# Designing a minibinder against a histidine kinase-like ATPase domain

A tyrosine sits among leucines and methionines on one helix of the target, with charged side chains close by. The target is a histidine kinase/HSP90-like ATPase domain-containing protein from Pseudomonadota, and the binder is an 82-residue helical minibinder. None of these binders has been made or assayed, so every structure and binding effect is a prediction.

Target sequence: MRQELELVRAYLELMHMRMPDRLQFDLQADEAALALRCPPMTLLSLVENAVRHGIDPSEEGGRIDVHVRVQDGRCRAEVSDTGVGLQRAGDGPGTGLATLRERLQLVFGGDAKLNLAVLVPHGVRAELDFPAQASPA

Starting binder: QSREERRQERKTERLEVFLEQMAAKYRKKKGLSKSEFKEKAKTDPEVRDFLDRVDEMVEEFLGVDSEEEIRRLIERGDAYVQ

Predicted starting complex, target first:
């Protein structure tokens, strides 16, 4: 998890520089999450989708919040944006979700979930929910 | 730890290093501090073009799986900051 969050922060810092008046972000993670197994490149994929499909199309821009919590033996990683919301079916990254689910299957064997919700008044929340397991030594 | 999991961890490390090095090399080429780079991004279309290219490369990185494809992406990024 630590490496994934460092990568996400580095990416968001560059995207903030690209859109300084249109993108703000916050990244918060429980310390207990930092040593956990994390599906590689999955959190970044959600964040990149939030930038590309939420913030980029929004004239006024918005905010991306990345929150990672550990509770009851589960890790919950949430990426929320205040962008334009979900695009119509058939737009852009139609295969990105299948790739994410495949990565989750590889690491957790089906004991992980990816949930998407449209936010009010606009935006998207993506939530990963997976077992809190320490990274291999 | 599966072979696939280890391969994806190496991919993650390569992208992290790649992003750090691209930004640093570009700033050095332009003679900019980190704060000057941030300010110039607000008004300089060349700096914004660079940052657009970085975002495109991240998208490509997320979509490739082979070591050869990853190596080619890194090489293109290095060439771009020259």
């Amino acid at each position: 998890m630590r490496q994934e969050l460092e990568l996400v922060r580095a990416y968001l810092e560059l995207m903030h520089m690209r859109m300084p008046d249109r993108l703000q972000f916050d990244l918060q993670a429980d310390e207990a999450a930092l040593a956990l197994r994390c599906p590689p490149m999955t959190l970044l994929s959600l964040v990149e989708n939030a930038v590309r499909h939420g913030i980029d199309p929004s004239e006024e821009g918005g905010r991306i919040d990345v929150h990672v919590r550990v509770q009851d033996g589960r890790c919950r990683a949430e990426v929320s944006d205040t962008g334009v919301g979900l695009q119509r079916a058939g737009d852009g990254p139609g295969t990105g979700l299948a790739t994410l689910r495949e990565r989750l299957q590889l690491v957790f064997g089906g004991d992980a979930k990816l949930n998407l919700a449209v936010l009010v008044p606009h935006g998207v929340r993506a939530e990963l929910d997976f077992p809190a397991q320490a990274s291999p030594a | 730890q599966s072979r696939e999991e280890r391969r994806q961890e190496r991919k993650t490390e390569r992208l992290e290093v790649f992003l750090e090095q691209m930004a640093a090399k570009y700033r050095k080429k332009k003679g900019l501090s980190k704060s000057e780079f941030k300010e110039k991004a607000k008004t300089d279309p060349e700096v914004r073009d660079f940052l657009d290219r970085v975002d495109e490369m991240v998208e490509e990185f997320l979509g490739v799986d082979s070591e050869e494809e990853i190596r080619r992406l890194i090489e293109r990024g290095d060439a771009y900051v020259q």

Each mutant is built from and compared with the parent, the best design so far. All replacements are in the binder.

## L15H + V54I

What do L15H in helix 1 and V54I in helix 3 do?

Result: Predicted binding is far weaker, with no reliable pose. The parent's L15 packs against target L7, while its V54 only grazes target L14. A polar histidine may suit the leucine contact poorly, though both replacements could contribute.

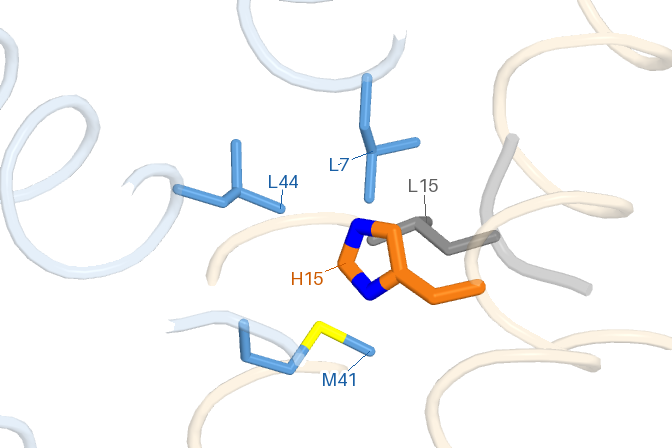
L15H near target L7, M41 and L44, with the old side chain gray, the new one orange and target residues blue. These views use one predicted model apiece and draw its polar contacts as dashes; the text follows the consensus of the predictions, so the two can differ.

## E13V + E59M

How does the binder fare when two glutamates become nonpolar?

Result: Predicted binding is about the same, and the parent stays. Binder V13 packs on target Q3, which the glutamate only brushed. Binder M59 still rests on target R52, losing the salt bridge to it but also the like-charge approach to target E48. Those effects may cancel.

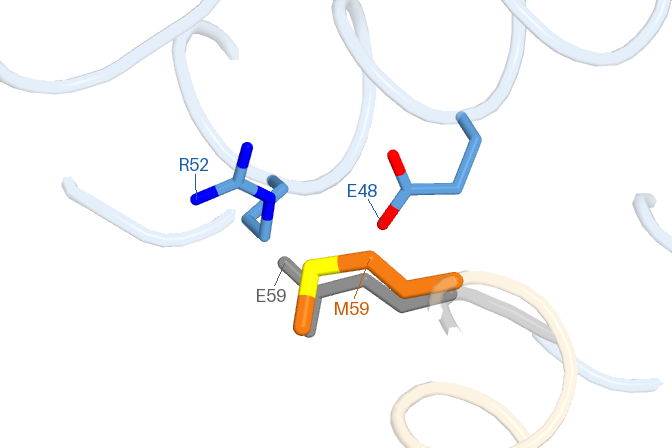
E59M beside target E48 and R52.

## L19W + D55N

What follows from a tryptophan in helix 1 and an asparagine in helix 3?

Result: The predicted loss is large, and the complex cannot be modelled with confidence. The parent's D55 forms salt bridges with target R18 and R52 and a hydrogen bond with target Y11. Asparagine lacks the charge for those bridges, and tryptophan adds bulk where binder L19 skims target L7 and L14. Either could be responsible.

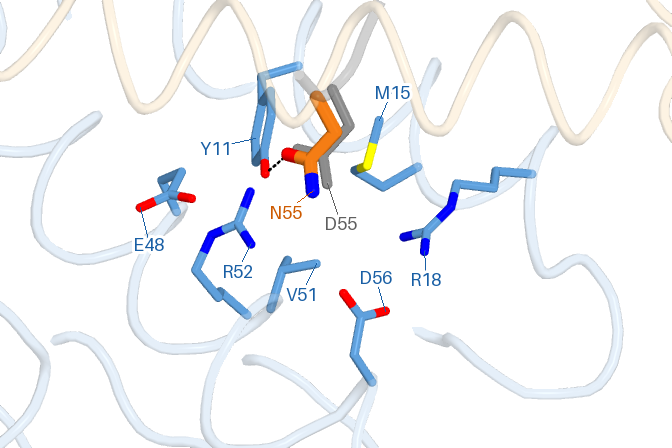
D55N among target Y11, M15, R18 and R52.

## Q1R + D55L

How does leucine at 55 fare, with arginine at the N-terminus?

Result: Predicted binding is weaker. Binder L55 packs on target Y11 and M15 but gives up the aspartate's salt bridges and hydrogen bonds. Binder residue 1 only grazes target P136 in either form, so the lost polar contacts are the likelier cause.

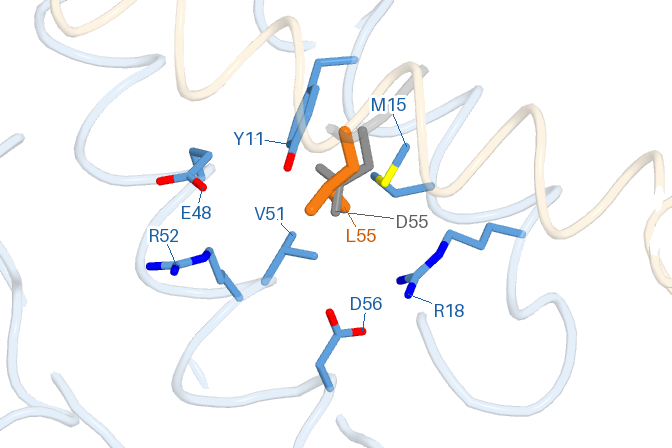
D55L with target Y11, M15, R18 and R52.

## E5D + L51I

What comes of shortening an acid and swapping leucine for its isomer?

Result: This is a predicted loss. Binder D5 keeps the salt bridge to target R37 and adds target P136, while binder I51 retains target L14, M17 and R18 and adds M15. Elsewhere some packing appears, but binder E4 leaves target L106 and binder T12 leaves target M41. The contacts give no clear explanation.

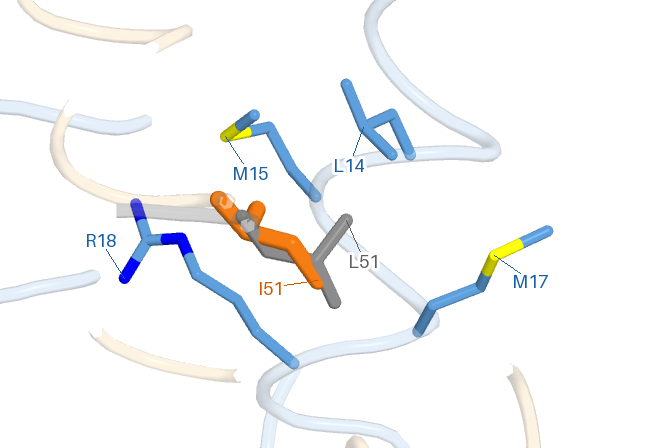
L51I against target L14, M15, M17 and R18.

## E13Y + L51E

What is the effect of tyrosine at 13 and glutamate at 51?

Result: Predicted binding is much weaker, and no dependable pose emerges. The parent's L51 lies against target L14, M17 and R18. A carboxylate is costly to bury against leucine and methionine, making L51E more suspect than the change at binder E13, which hardly reaches target Q3.

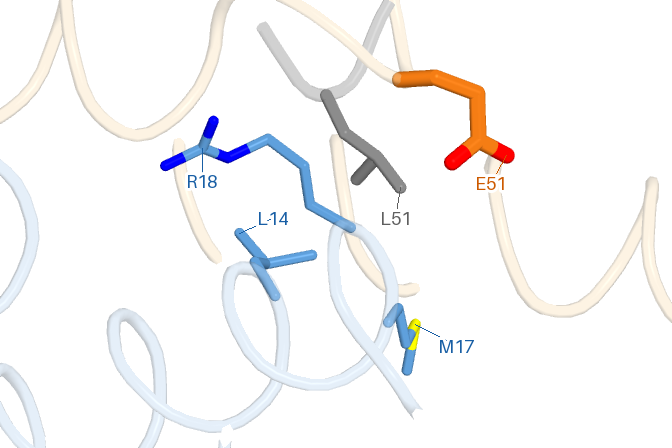
L51E laid onto the parent's pose, near target L14, M17 and R18.

## R48F + L51E

How does L51E fare alongside another helix 3 replacement, R48F?

Result: Again the predicted loss is large, with the binder's placement uncertain. The parent's R48 makes only glancing contact with target R18. Two similar losses sharing L51E point toward the glutamate, although it is never tried alone.

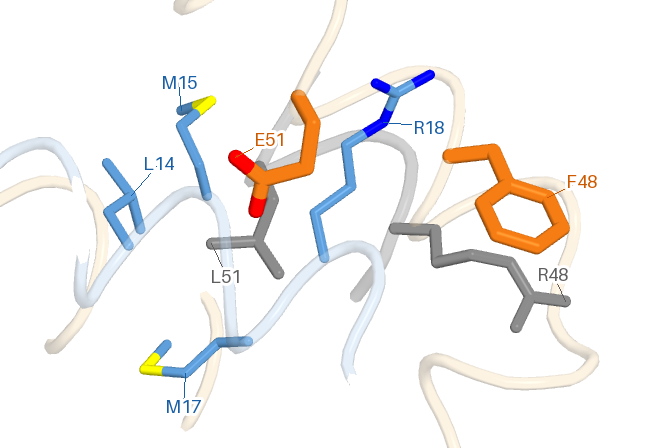
L51E and R48F near target L14, M15, M17 and R18.

## Q8L + K38R

What do Q8L in helix 1 and K38R in helix 2 do?

Result: Predicted binding is stronger, and this mutant becomes the parent. Binder L8 keeps the glutamine's packing on target P40 and adds R103. Leucine plausibly suits the proline ring and the arginine's hydrocarbon stem. Binder R38 packs on target M17 as the lysine did, and its share of the gain is unknown.

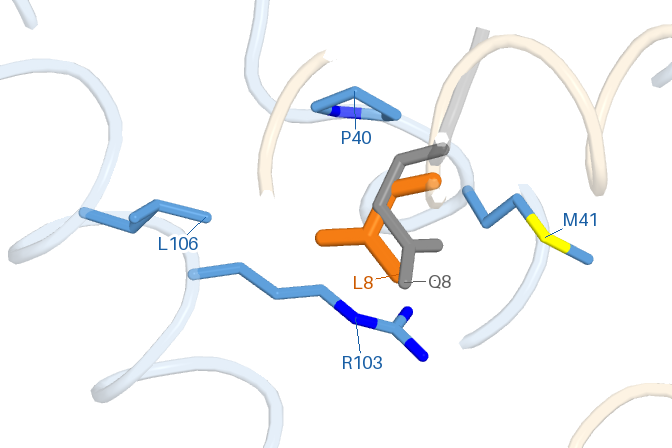
Q8L beside target P40, M41, R103 and L106.

## F37I + V58W

What happens when helix 2 loses an aromatic ring and helix 3 gains one?

Result: Predicted binding is far weaker, with no credible docking arrangement. The parent's F37 rests on target M17 and its V58 on target Y11. Tryptophan may crowd the tyrosine, or isoleucine may cover the methionine less well.

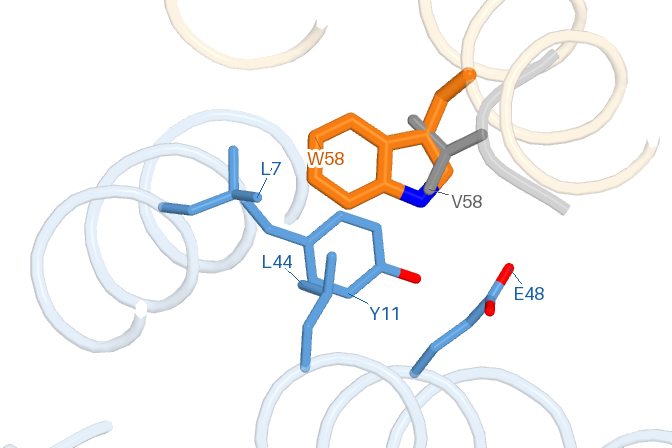
V58W near target L7, Y11, L44 and E48.

## E4D + D55L

How does D55L behave in the new parent, paired with E4D?

Result: The outcome is a predicted loss. Binder residue 4 packs on target L106 in both forms. Binder L55 again touches target Y11 and M15 without bridging R18 and R52, strengthening the inference that this position needs its negative charge.

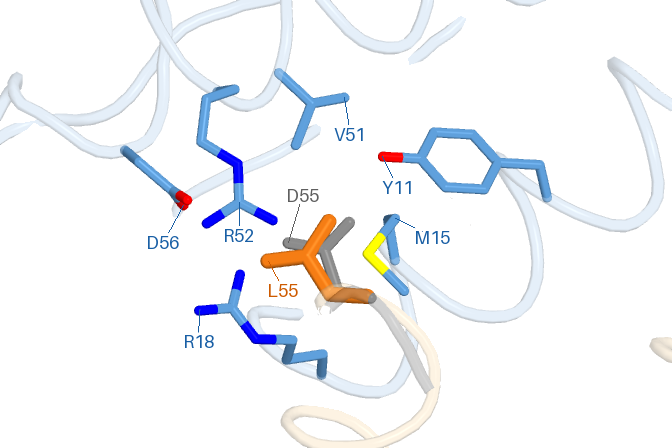
D55L among target Y11, M15, R18 and R52.

## T12V + L62M

What follows from valine at 12 in helix 1 and methionine at 62 in helix 3?

Result: A predicted gain makes this the new parent. Binder V12 keeps target Q3 and M41 and adds L7 and P40. Binder M62 keeps target L44 and E48 and adds M41 and S45. Trading a hydroxyl for a methyl and using a longer, flexible side chain may both improve the fit around target M41, but their effects cannot be separated.

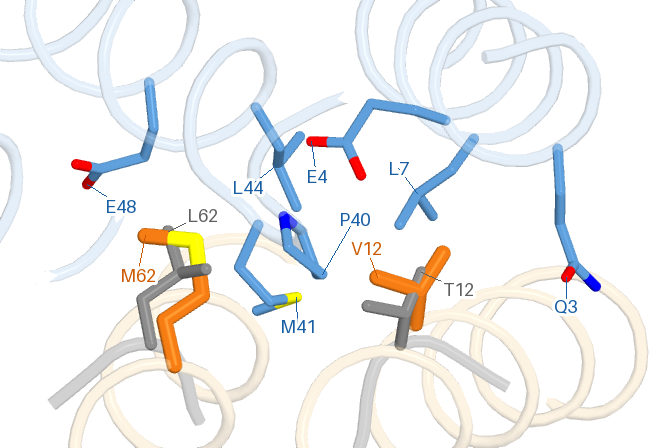
L62M and T12V around target Q3, L7, P40, M41, L44 and E48.

## E5Q + L51N

What do amides at positions 5 and 51 do?

Result: Predicted binding is much weaker, and the pose is unresolved. Glutamine removes the charge that pairs binder E5 with target R37. Asparagine puts a polar group where binder L51 meets target L14 and M17. Both could hurt.

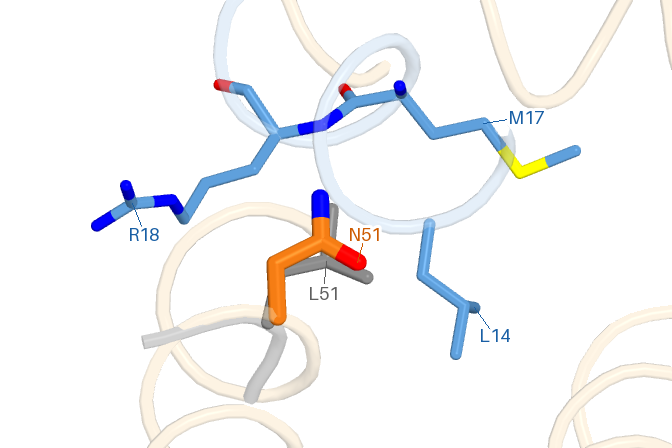
L51N near target L14, M17 and R18.

## L15W + R48E

How does the binder respond to a larger residue at 15 and a reversed charge at 48?

Result: Predicted binding is weaker. Binder W15 reaches target Y11 and L44 as well as L7, but binder E48 makes no lasting contact where arginine brushed target R18 and P20. Binder E13 also leaves target Q3, and binder D55 loses its hydrogen bond to target Y11. The large ring may disturb the surrounding fit, though R48E could contribute.

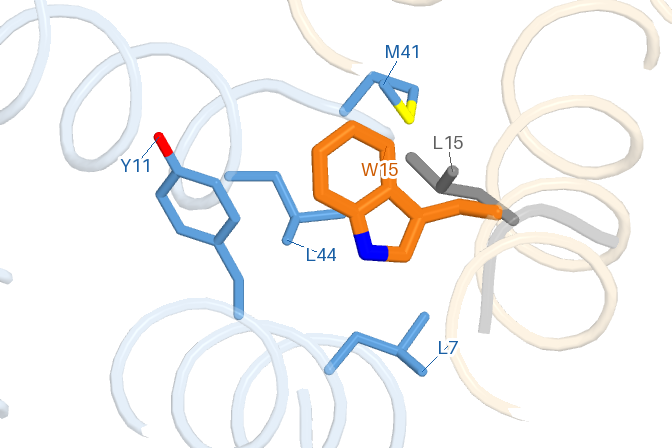
L15W against target L7, Y11, M41 and L44.

## E13L + E16Q

What is the effect of removing two negative charges from helix 1?

Result: Predicted binding is essentially unchanged, so the parent is kept. Binder L13 packs on target Q3 as the glutamate did. Binder Q16 avoids the like-charge pairing with target E6 but only skims the surface, suggesting that this repulsion costs little.

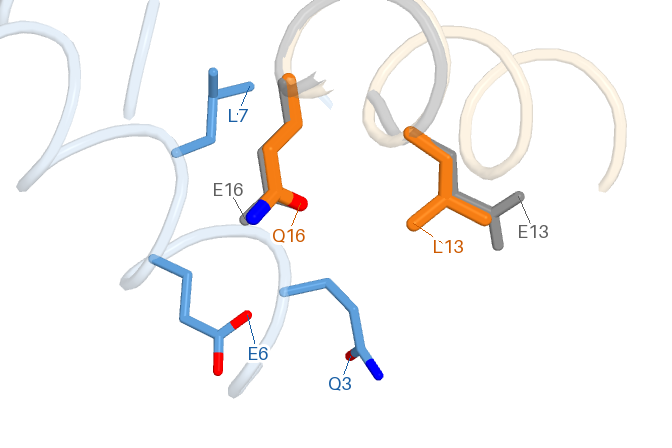
E16Q and E13L beside target Q3, E6 and L7.

## L8E + L15H

What happens when two helix 1 leucines become polar?

Result: A large predicted loss follows, without a trustworthy pose. The parent's L8 packs on target P40 and R103, and its L15 on target L7. Both mutants carrying L15H fare this way, which suggests histidine is unsuitable and leaves the cost of L8E unclear.

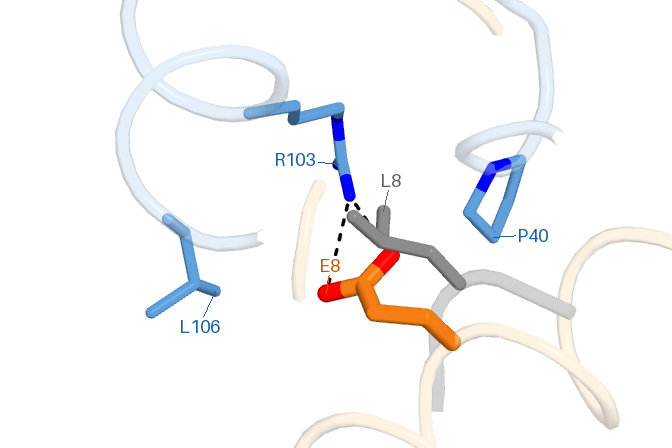
L8E near target P40, R103 and L106.

## E9K + L51Q

How do lysine at 9 and glutamine at 51 compare with the parent?

Result: Predicted binding is far weaker, and the binder cannot be placed reliably. The parent's E9 packs on target P40, and reversing its charge may matter. Still, glutamate, asparagine and now glutamine at binder position 51 all accompany large losses, suggesting that target L14 and M17 need a nonpolar neighbor.

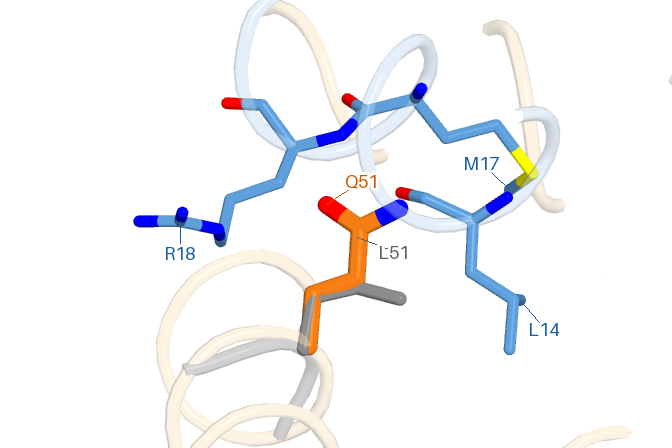
L51Q laid onto the parent's pose, beside target L14, M17 and R18.

## L19I + A23F

What do two replacements one turn apart in helix 1 do?

Result: Predicted binding is stronger, and the mutant takes over as parent. Binder F23 packs on target L14 and M17, where alanine hardly reached L14. Binder I19 meets target A10 instead of Y11 and L14. Binder R48 gains a hydrogen bond to the backbone of target R18, while binder D55 loses its bond to target Y11. Fuller cover of the hydrophobic patch may explain the gain, but neither replacement is isolated.

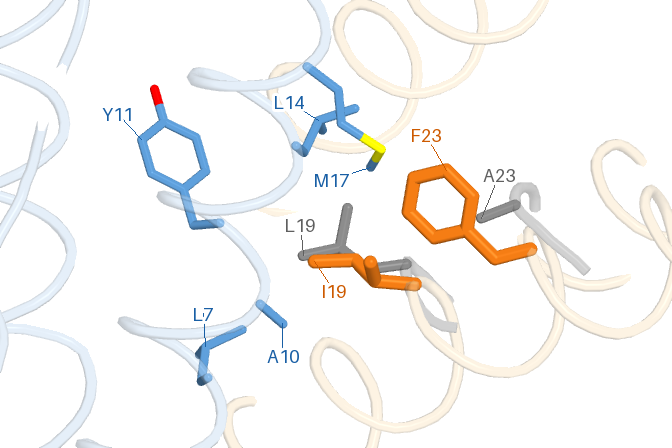
L19I and A23F along target L7, A10, Y11, L14 and M17.

## F23I + L51A

What comes of smaller nonpolar residues at 23 and 51?

Result: There is no clear predicted change, and the parent stays. Binder I23 and A51 both lose target L14 but keep M17, and A51 also keeps target R18. Binder I19 now packs on target Y11 and L14, perhaps compensating. In this setting, position 51 apparently tolerates a small nonpolar residue.

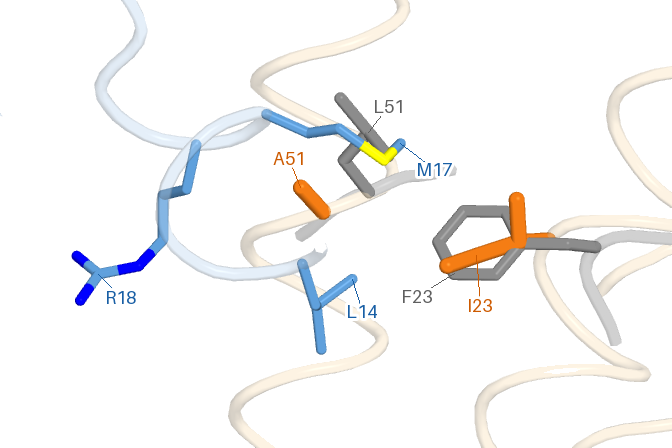
L51A and F23I near target L14, M17 and R18.

## F23I + D49A

How does F23I fare with D49A in helix 3?

Result: Predicted binding stays level, and neither replacement is kept. Binder residue 49 has no persistent target contact in either form, and binder I23 only grazes target L14 and M17. The phenyl ring therefore seems dispensable, which cautions against crediting the earlier gain to A23F alone.

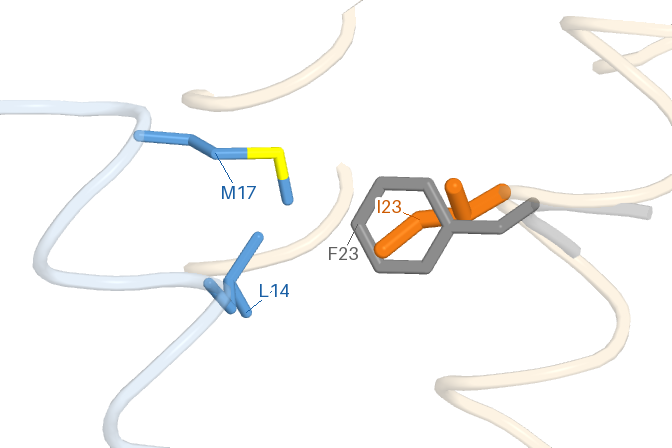
F23I beside target L14 and M17.

## What this target wants from a binder

The best design is the L19I + A23F mutant, which carries Q8L + T12V + L19I + A23F + K38R + L62M. Its predicted binding is far stronger than the starting binder's, and its interface is modelled with confidence.

Final binder: QSREERRLERKVERLEVFIEQMFAKYRKKKGLSKSEFREKAKTDPEVRDFLDRVDEMVEEFMGVDSEEEIRRLIERGDAYVQ

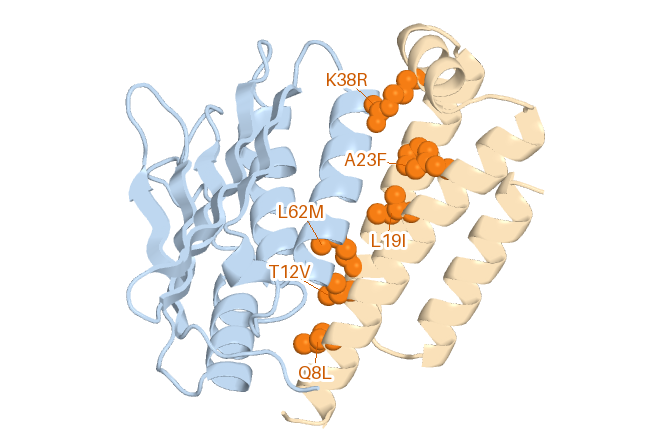
The whole final complex, with the target pale blue, the binder pale orange and side chains that differ from the start as orange spheres.

The predictions favor nonpolar side chains over two patches. Binder L8, V12, L15 and M62 cover the area around target L7, P40, M41 and L44. Binder I19, F23, F37, L51 and V58 cover target A10, Y11, L14 and M17. They also favor keeping an acid at binder position 55, between target R18 and R52. The retained binder E5 and D52 add salt bridges to target R37 and R18, respectively.

Binder positions 13, 16, 49 and 59 appear tolerant, and 23 accepts isoleucine. The predictions argue against polar residues at 51, histidine at 15 and neutral residues at 55, and less firmly against tryptophan at 15, 19 or 58. Because replacements come in pairs, each of these preferences is an inference.